# Side-chain substitutions in a nanobody against aminodeoxychorismate lyase

A helical tyrosine of the target, approached by both CDR2 and CDR3 of the starting nanobody, marks the site examined here. The target is aminodeoxychorismate lyase from Clostridiales bacterium GWB2_37_7, possibly a single domain of it. All structures and binding effects are computed, not measured, and may be mistaken.

Target sequence: MTLDQVVILASIIEREAKWDKDRKTISAVFHNRLKKNMKLESCATVQYLLKDQKPDLTYEDLKVDSPYNTYMYAGLPIGPISSPGAKSIEAALYPDDVDYLFFFVSKDGSHIFSRTYEEHLNAQNKLK

Starting nanobody sequence: EVQLQASGGGLVQAGGSLRLSCAASGSIISQYAMAWYRQSPGKERELVAKSYYEETKYADSVKGRFTISNDAAKNTVDLQMNSLKPEDTAVYYCNANPTVSPGRAVGPENVWGQGTQVTVSS

Predicted structure:
Amino acid sequence: MTLDQVVILASIIEREAKWDKDRKTISAVFHNRLKKNMKLESCATVQYLLKDQKPDLTYEDLKVDSPYNTYMYAGLPIGPISSPGAKSIEAALYPDDVDYLFFFVSKDGSHIFSRTYEEHLNAQNKLK
Amino acid sequence: EVQLQASGGGLVQAGGSLRLSCAASGSIISQYAMAWYRQSPGKERELVAKSYYEETKYADSVKGRFTISNDAAKNTVDLQMNSLKPEDTAVYYCNANPTVSPGRAVGPENVWGQGTQVTVSS
């Protein structure tokens, strides 16, 4: 990865991570998606394009046509979406060695990671 | 806005094959969680197969006989149905969930296509 790519990825990690301890695992999710030619599909990149931050993005929000929108285009967005801190830059450089492709924040604030779409759905359904 | 169009249904003898196709507007079908459902008269709509990128899942009743696949070049998701049985007779619907995201729980929003009739005779 180039220096610009590290900064761009770190800017996404900065907006996605709730806790320092999860930054490297979240980084691994994005690194794994890049390696598999999967779109990052980061809501933070869509939130960056909106004037006012929304708690839940709609289907119409995800269709915004911009090189920042990781639902529309594969790979990293064209530029950073935040000013990343040192912990996020470190996580972008040194992701965890795990095969996760998904995560979400549970009601208790913890990140829950999954390897597959089905595991992601099952994890979310268990918290009902 | 994504619009879905299902096609490929018809009448076939038991043991035969059909290939259903679901086309979406634009070039985004391979990034959506896609599914095929079916509904027989008097029954609830049931899941047949799902896909998300390379990941697939099948209902037990069709496993080994049906194959879901994406064709990014044609922007379609297909359902190859082999060794068809009379109990596979149903209207088949394709479905997309555009809310799949690595940083969020999956939302309830779904886009449905029009159904295509599959009839398997004895």

Numbering is sequential along each chain and follows no antibody scheme. That tyrosine is target Tyr117. Each step makes one or two substitutions in the binder and compares the result with the running best, initially the starting design.

## Lys57→Tyr and Arg104→Val

For Lys57→Tyr with Arg104→Val, the model expects binding to fall sharply. In the running best, Lys57 in CDR2 forms a salt bridge with target Glu118, while Arg104 in CDR3 rests against target Cys43 and hydrogen-bonds through its backbone to target Phe103 and His120. The variant has no reliable pose. Removing both positive charges may matter, but the two effects cannot be separated.

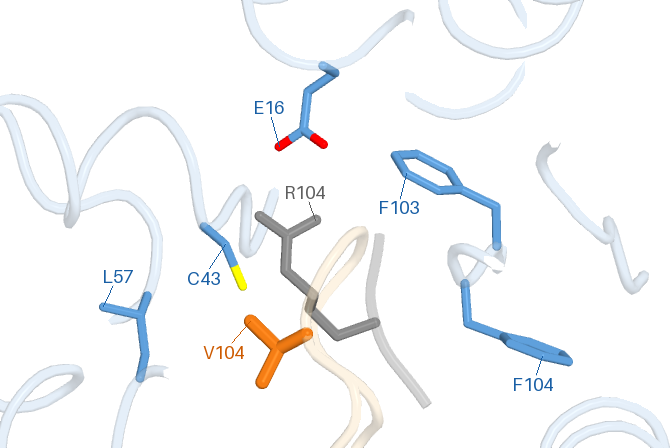
Binder Arg104→Val near target Glu16, Cys43, Leu57, Phe103 and Phe104, with the old side chain gray, the new one orange and target residues blue. Only one of the repeated predictions is pictured each time, with dashes for its possible hydrogen bonds; the text follows the consensus of the predictions, so the two can differ.

## Ile28→Leu

The interface after Ile28→Leu is predicted to be less stable. Neither isomer at this CDR1 position keeps a steady contact with the target. The pose shifts, however, and binder Gln31 and Tyr32 lose their hydrogen bonds to target Lys39 and Tyr59, although binder Val106 gains contacts with target Asp56 and Leu57. The effect seems indirect, perhaps acting through the shape of CDR1.

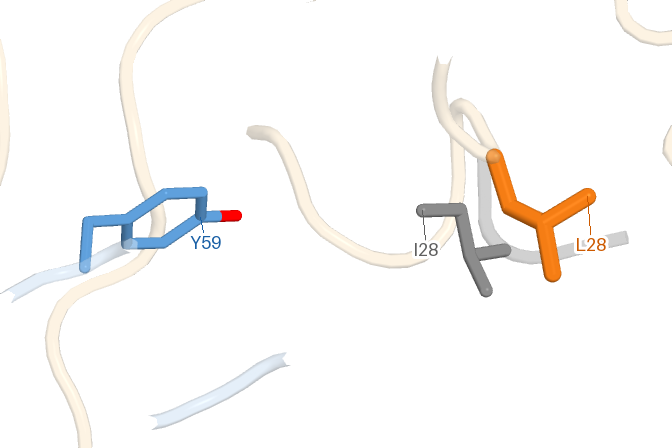
Binder Ile28→Leu, shown with target Tyr59.

## Tyr52→Glu

Consider Tyr52→Glu, which greatly worsens predicted binding. Tyr52 in CDR2 hydrogen-bonds to target Arg33 and Glu41 and nestles against target Met38, Phe102 and Tyr117. Glutamate removes the ring and would bring a negative charge toward Glu41, which may explain why no dependable pose emerges.

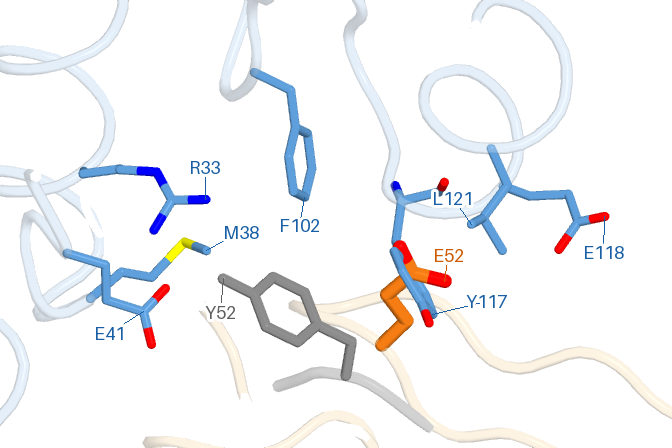
Binder Tyr52→Glu laid onto the earlier design's pose, among target Arg33, Met38, Glu41, Phe102, Tyr117, Glu118 and Leu121.

## Glu55→Ser and Gly103→Asp

The variant with Glu55→Ser and Gly103→Asp is predicted to bind the target much worse. Glu55 in CDR2 lies against target Thr116 and Tyr117 and hydrogen-bonds to the backbone of target Tyr117 and Glu118. Gly103 in CDR3 pairs its backbone with that of target Phe103. Serine may be too short, or aspartate may crowd the pairing; the variant's pose is too uncertain to tell.

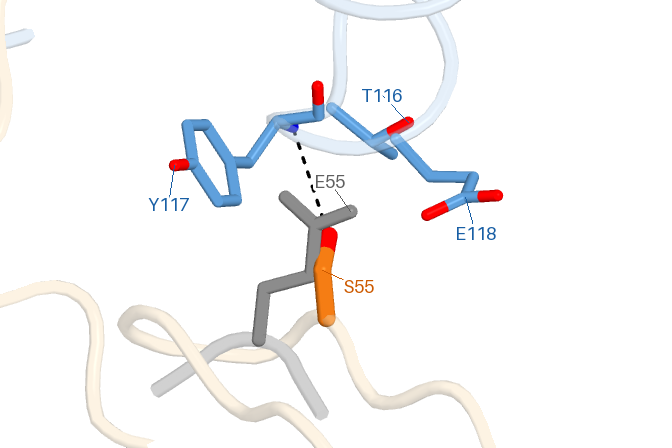
Binder Glu55→Ser beside target Thr116, Tyr117 and Glu118.

## Arg104→Phe

For Arg104→Phe, the model expects binding to fall. This time the CDR3 arginine beside target Cys43 changes alone, and again the complex cannot be placed with confidence. Both replacements tried here are hydrophobic, suggesting that the position favors a charged or flexible side chain, even though the starting arginine forms no salt bridge with the target.

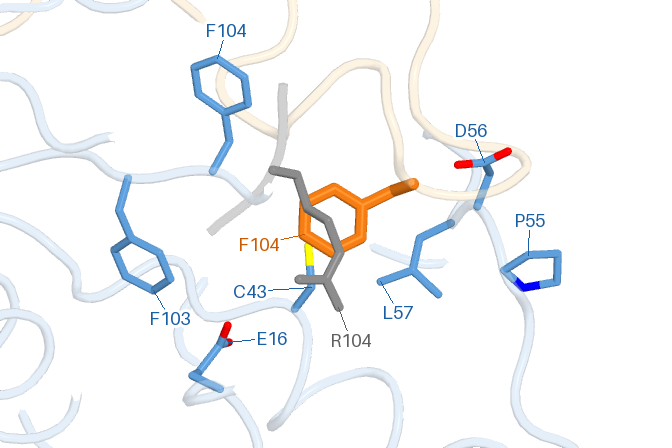
Binder Arg104→Phe laid onto the earlier design's pose, near target Glu16, Cys43, Pro55, Asp56, Leu57, Phe103 and Phe104.

## Pro98→Tyr

The modelled interface after Pro98→Tyr is about as stable as before. The new CDR3 ring keeps proline's contact with target Tyr59 and also reaches target Leu62. As the pose shifts, binder Ala105 meets target Tyr59, but binder Tyr32 loses its hydrogen bond to that residue and binder Tyr52 lets go of target Arg33 and Met38. Gains and losses appear to cancel, and the substitution is not kept.

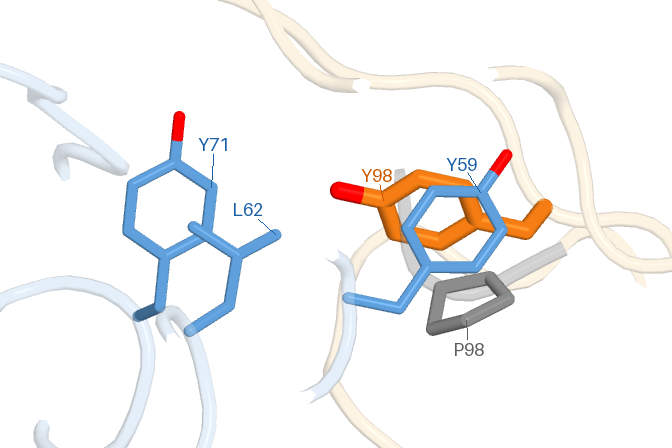
Binder Pro98→Tyr with target Tyr59, Leu62 and Tyr71.

## Tyr52→Trp

Consider Tyr52→Trp, which weakens predicted binding by a large margin. No credible pose is found. Tryptophan is aromatic, but it is bulkier than tyrosine and lacks the hydroxyl suited to target Arg33 and Glu41. Together with the glutamate result, this suggests that the pocket needs both the size and the polar tip of tyrosine.

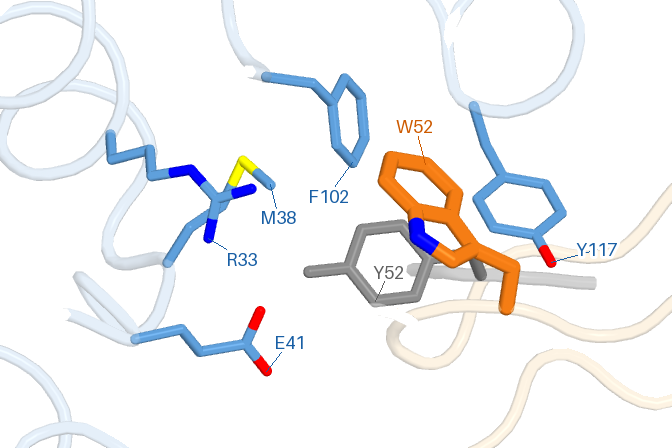
Binder Tyr52→Trp among target Arg33, Met38, Glu41, Phe102 and Tyr117.

## Ile28→Tyr and Tyr32→Trp

The variant with Ile28→Tyr and Tyr32→Trp is expected to bind the target worse. Ile28 has no lasting target contact in the running best, whereas Tyr32 hydrogen-bonds to target Tyr59. Both CDR1 side chains grow, and the pose becomes uncertain. Added bulk or loss of the Tyr32 hydroxyl could be responsible, but neither substitution is isolated.

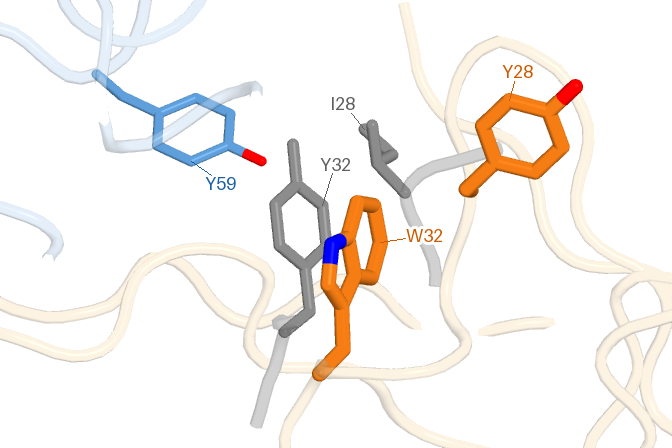
Binder Tyr32→Trp and Ile28→Tyr, shown with target Tyr59.

## Tyr53→Ile and Val106→Glu

For Tyr53→Ile with Val106→Glu, the model expects binding to drop steeply. Tyr53 in CDR2 covers target Met38 and hydrogen-bonds to the backbone of target Lys39. Val106 in CDR3 touches target Leu121, and its backbone bonds to target Gln124. The variant yields no trustworthy pose. Losing the ring and placing a charge beside a leucine are both plausible causes.

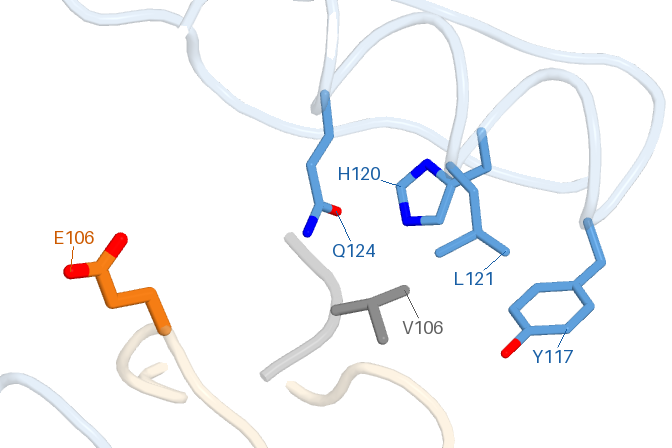
Binder Val106→Glu laid onto the earlier design's pose, near target Tyr117, His120, Leu121 and Gln124.

## Gln31→Ser and Pro102→Ala

The interface after Gln31→Ser with Pro102→Ala is predicted to be more stable. In CDR1, Gln31 contacts target Lys39, whereas Ser31 hydrogen-bonds to the backbone of target Tyr71; binder Ser30 takes over the bond to Lys39. In CDR3, Pro102 sits against target Arg33, Leu40, Glu41 and Phe103, and pairs its backbone with Phe103. In the shifted pose, Ala102 touches target Phe30 and Phe103 and makes backbone hydrogen bonds with target Glu41 and Cys43.

Alanine has the backbone NH that proline lacks, which may allow the new pairing, although neither substitution can be credited alone. Both are carried into the new running best.

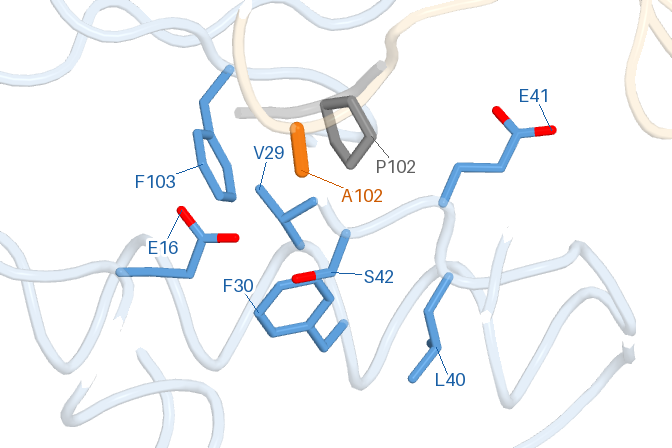
Binder Pro102→Ala among target Glu16, Val29, Phe30, Leu40, Glu41, Ser42 and Phe103.

## Ala33→Tyr

Consider Ala33→Tyr, which worsens predicted binding. The CDR1 tyrosine keeps alanine's contact with target Tyr117 and adds a hydrogen bond to target Glu118, but binder Tyr52 loses its own contact with Tyr117. The larger side chain probably competes with a better-placed neighbor, at a cost the new bond does not repay.

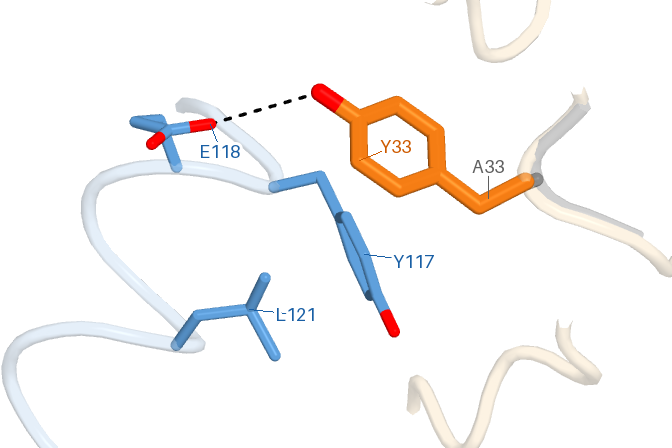
Binder Ala33→Tyr beside target Tyr117, Glu118 and Leu121.

## Ala105→Met

The Ala105→Met variant is predicted to bind the target less well. Ala105 in CDR3 now touches target Tyr59, and methionine extends that contact to target Leu62. Binder Arg104 gains contact with target Asp56, but binder Val100 leaves target Tyr59 and binder Gly103 loses its backbone pairing with target Phe103. The longer side chain may pull the loop away from the target strand.

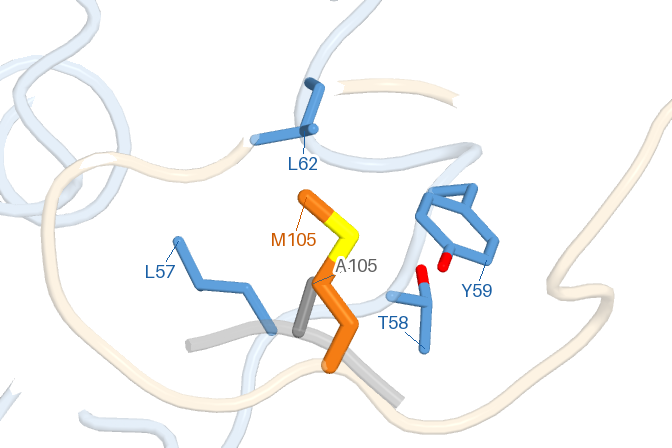
Binder Ala105→Met near target Leu57, Thr58, Tyr59 and Leu62.

## Thr99→Ile

For Thr99→Ile, the model expects binding to decline. Either side chain at this CDR3 position lies against target Tyr117, so the added hydrophobicity finds no new partner. Binder Ile29 gains contact with target Tyr71, but the backbone bond between binder Gly103 and target Phe103 disappears again, possibly accounting for the decline.

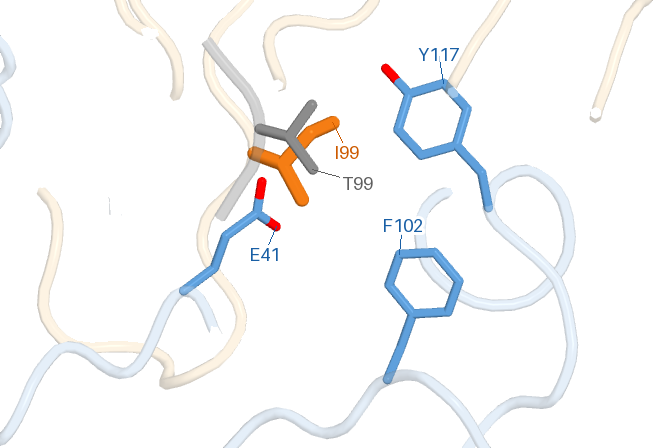
Binder Thr99→Ile with target Glu41, Phe102 and Tyr117.

## Gly103→Leu

The computed interface after Gly103→Leu is less stable. Leucine only grazes target Phe104, and glycine's backbone pairing with target Phe103 is gone. Binder Ser101 also loses its contacts with target Arg33, Phe102 and Phe103, despite gains elsewhere, such as binder Thr99 meeting Phe102. In keeping with the earlier aspartate variant, a side chain here seems to hinder the approach of CDR3 to the strand.

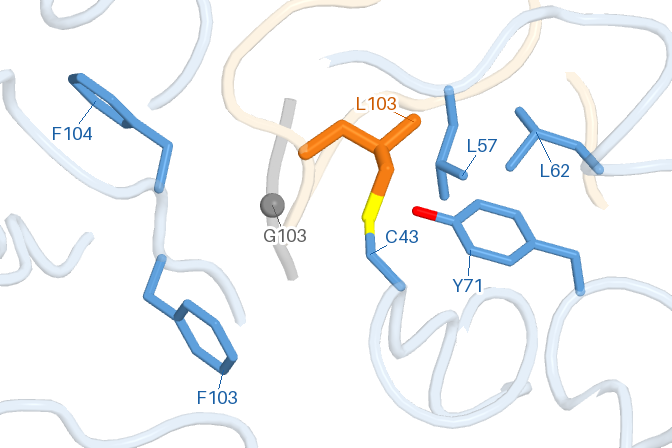
Binder Gly103→Leu among target Cys43, Leu57, Leu62, Tyr71, Phe103 and Phe104.

## Pro98→Leu

Consider Pro98→Leu, which greatly improves predicted binding. Leucine, like proline, contacts target Tyr59, so the visible changes lie elsewhere. Binder Ile28 now meets target Leu62 and Tyr71, and binder Lys50 meets target Tyr117. Some contacts lapse, including the backbone bond from binder Ala102 to target Glu41.

A flexible aliphatic residue may let the loops settle more closely. Removing proline is not sufficient on its own, since tyrosine was neutral here, albeit in an earlier design. This variant becomes the running best.

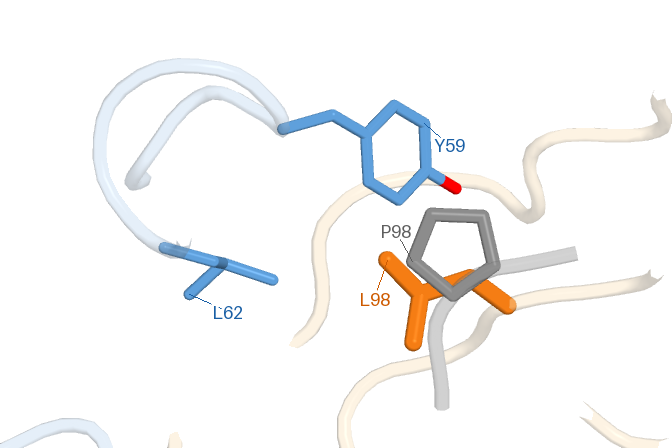
Binder Pro98→Leu beside target Tyr59 and Leu62.

## Asn97→Tyr

The Asn97→Tyr variant is expected to bind the target better. At the base of CDR3, asparagine's hydrogen bond to target Tyr117 gives way to a ring resting against target Leu121, while binder Thr99 loses contact with Tyr117. Covering the leucine's nonpolar surface is plausibly worth more than the lost interactions. The substitution joins the running best.

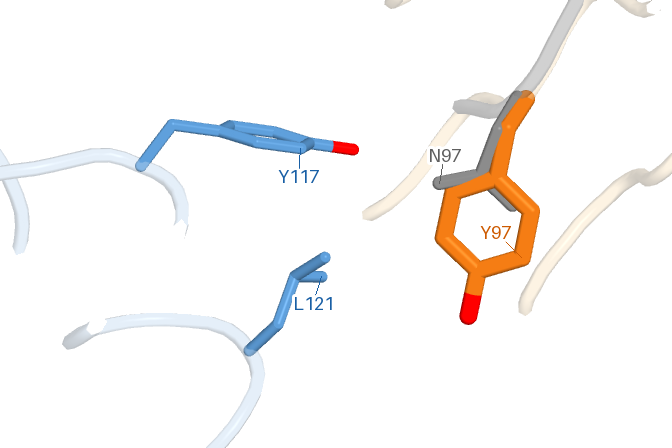
Binder Asn97→Tyr with target Tyr117 and Leu121.

## Tyr53→Trp

For Tyr53→Trp, the model expects binding to hold roughly level. Tryptophan still covers target Met38 but drops the hydrogen bond to the backbone of target Lys39. Binder Ser27 gains contact with target Met72, while binder Lys50 leaves target Tyr117 and binder Tyr52 leaves target Arg33 and Met38. Either ring seems acceptable here, and the running best keeps tyrosine.

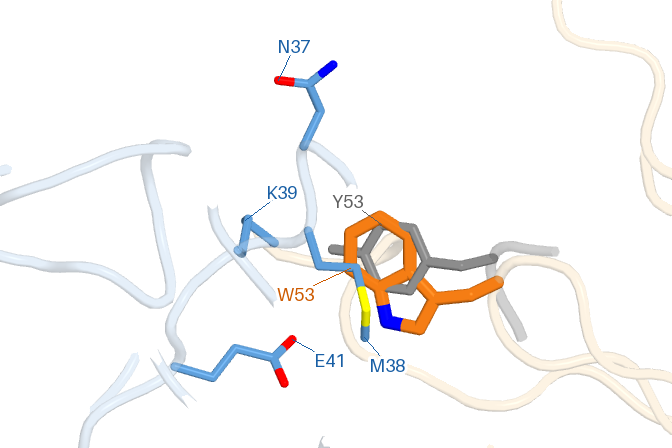
Binder Tyr53→Trp near target Asn37, Met38, Lys39 and Glu41.

## Ser30→Glu

The interface after Ser30→Glu is predicted to be about as stable as before. This CDR1 position trades a hydrogen bond with target Lys39 for a salt bridge. Binder Ser31, by now also bonded to Lys39, loses that bond, and binder Leu98 parts from target Tyr59. These losses may offset the charge pairing, and serine is retained.

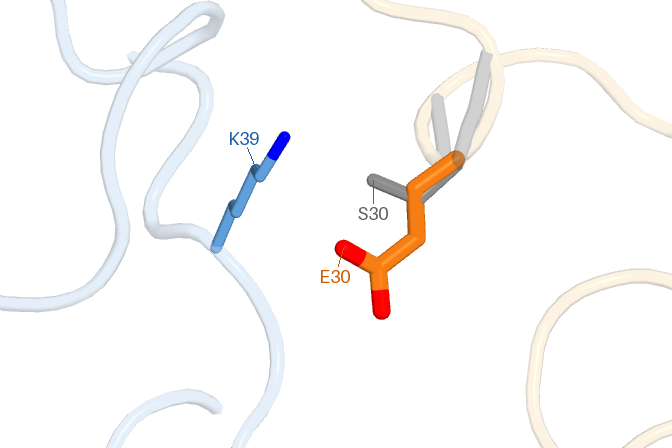
Binder Ser30→Glu beside target Lys39.

## The resulting design and the preferences of the target

The best design overall carries Gln31→Ser, Asn97→Tyr, Pro98→Leu and Pro102→Ala. It is predicted to bind far better than the starting nanobody, and its interface is modelled with confidence.

Final nanobody sequence: EVQLQASGGGLVQAGGSLRLSCAASGSIISSYAMAWYRQSPGKERELVAKSYYEETKYADSVKGRFTISNDAAKNTVDLQMNSLKPEDTAVYYCNAYLTVSAGRAVGPENVWGQGTQVTVSS

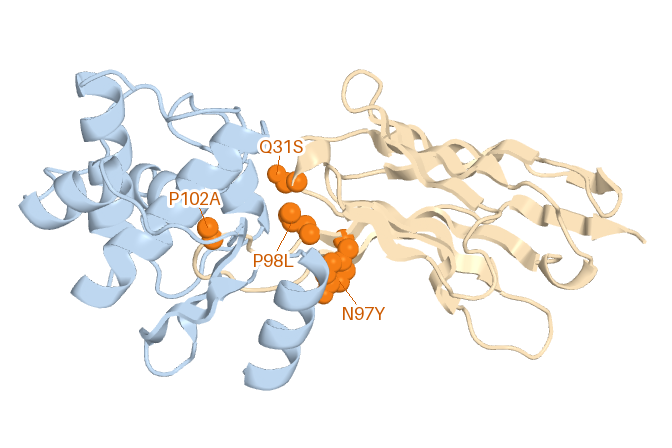
The whole final complex, with the target pale blue, the binder pale orange and side chains that differ from the start shown as orange spheres.

In CDR2, the predictions favor tyrosine at binder position 52, between target Arg33, Met38, Glu41, Phe102 and Tyr117, and an aromatic ring at 53 over target Met38. Binder Lys50 and Lys57 form salt bridges with target Glu118, and binder Glu55 bonds to the adjacent backbone, although none of these is tested alone.

In CDR3, they favor small residues where backbone meets backbone: Ala102 against target Cys43, Gly103 against target Phe103 and Val105, and a compact Ala105 nearby. Arginine suits position 104, where it ends up in a salt bridge with target Asp56. Larger hydrophobic side chains are favored at the loop's base, with Tyr97 on target Leu121 and Leu98 on target Tyr59.

In CDR1, the favored design has Ile28 against target Leu62, Lys63, Tyr71 and Met72, serines at 30 and 31 bonding to target Lys39, and a small Ala33 beside target Tyr117.

The predictions disfavor replacing binder Tyr52, making position 104 hydrophobic, and adding bulk at 33, 99, 103 or 105. A new contact offers little when it displaces Tyr52 or breaks the backbone pairing between CDR3 and the target strand.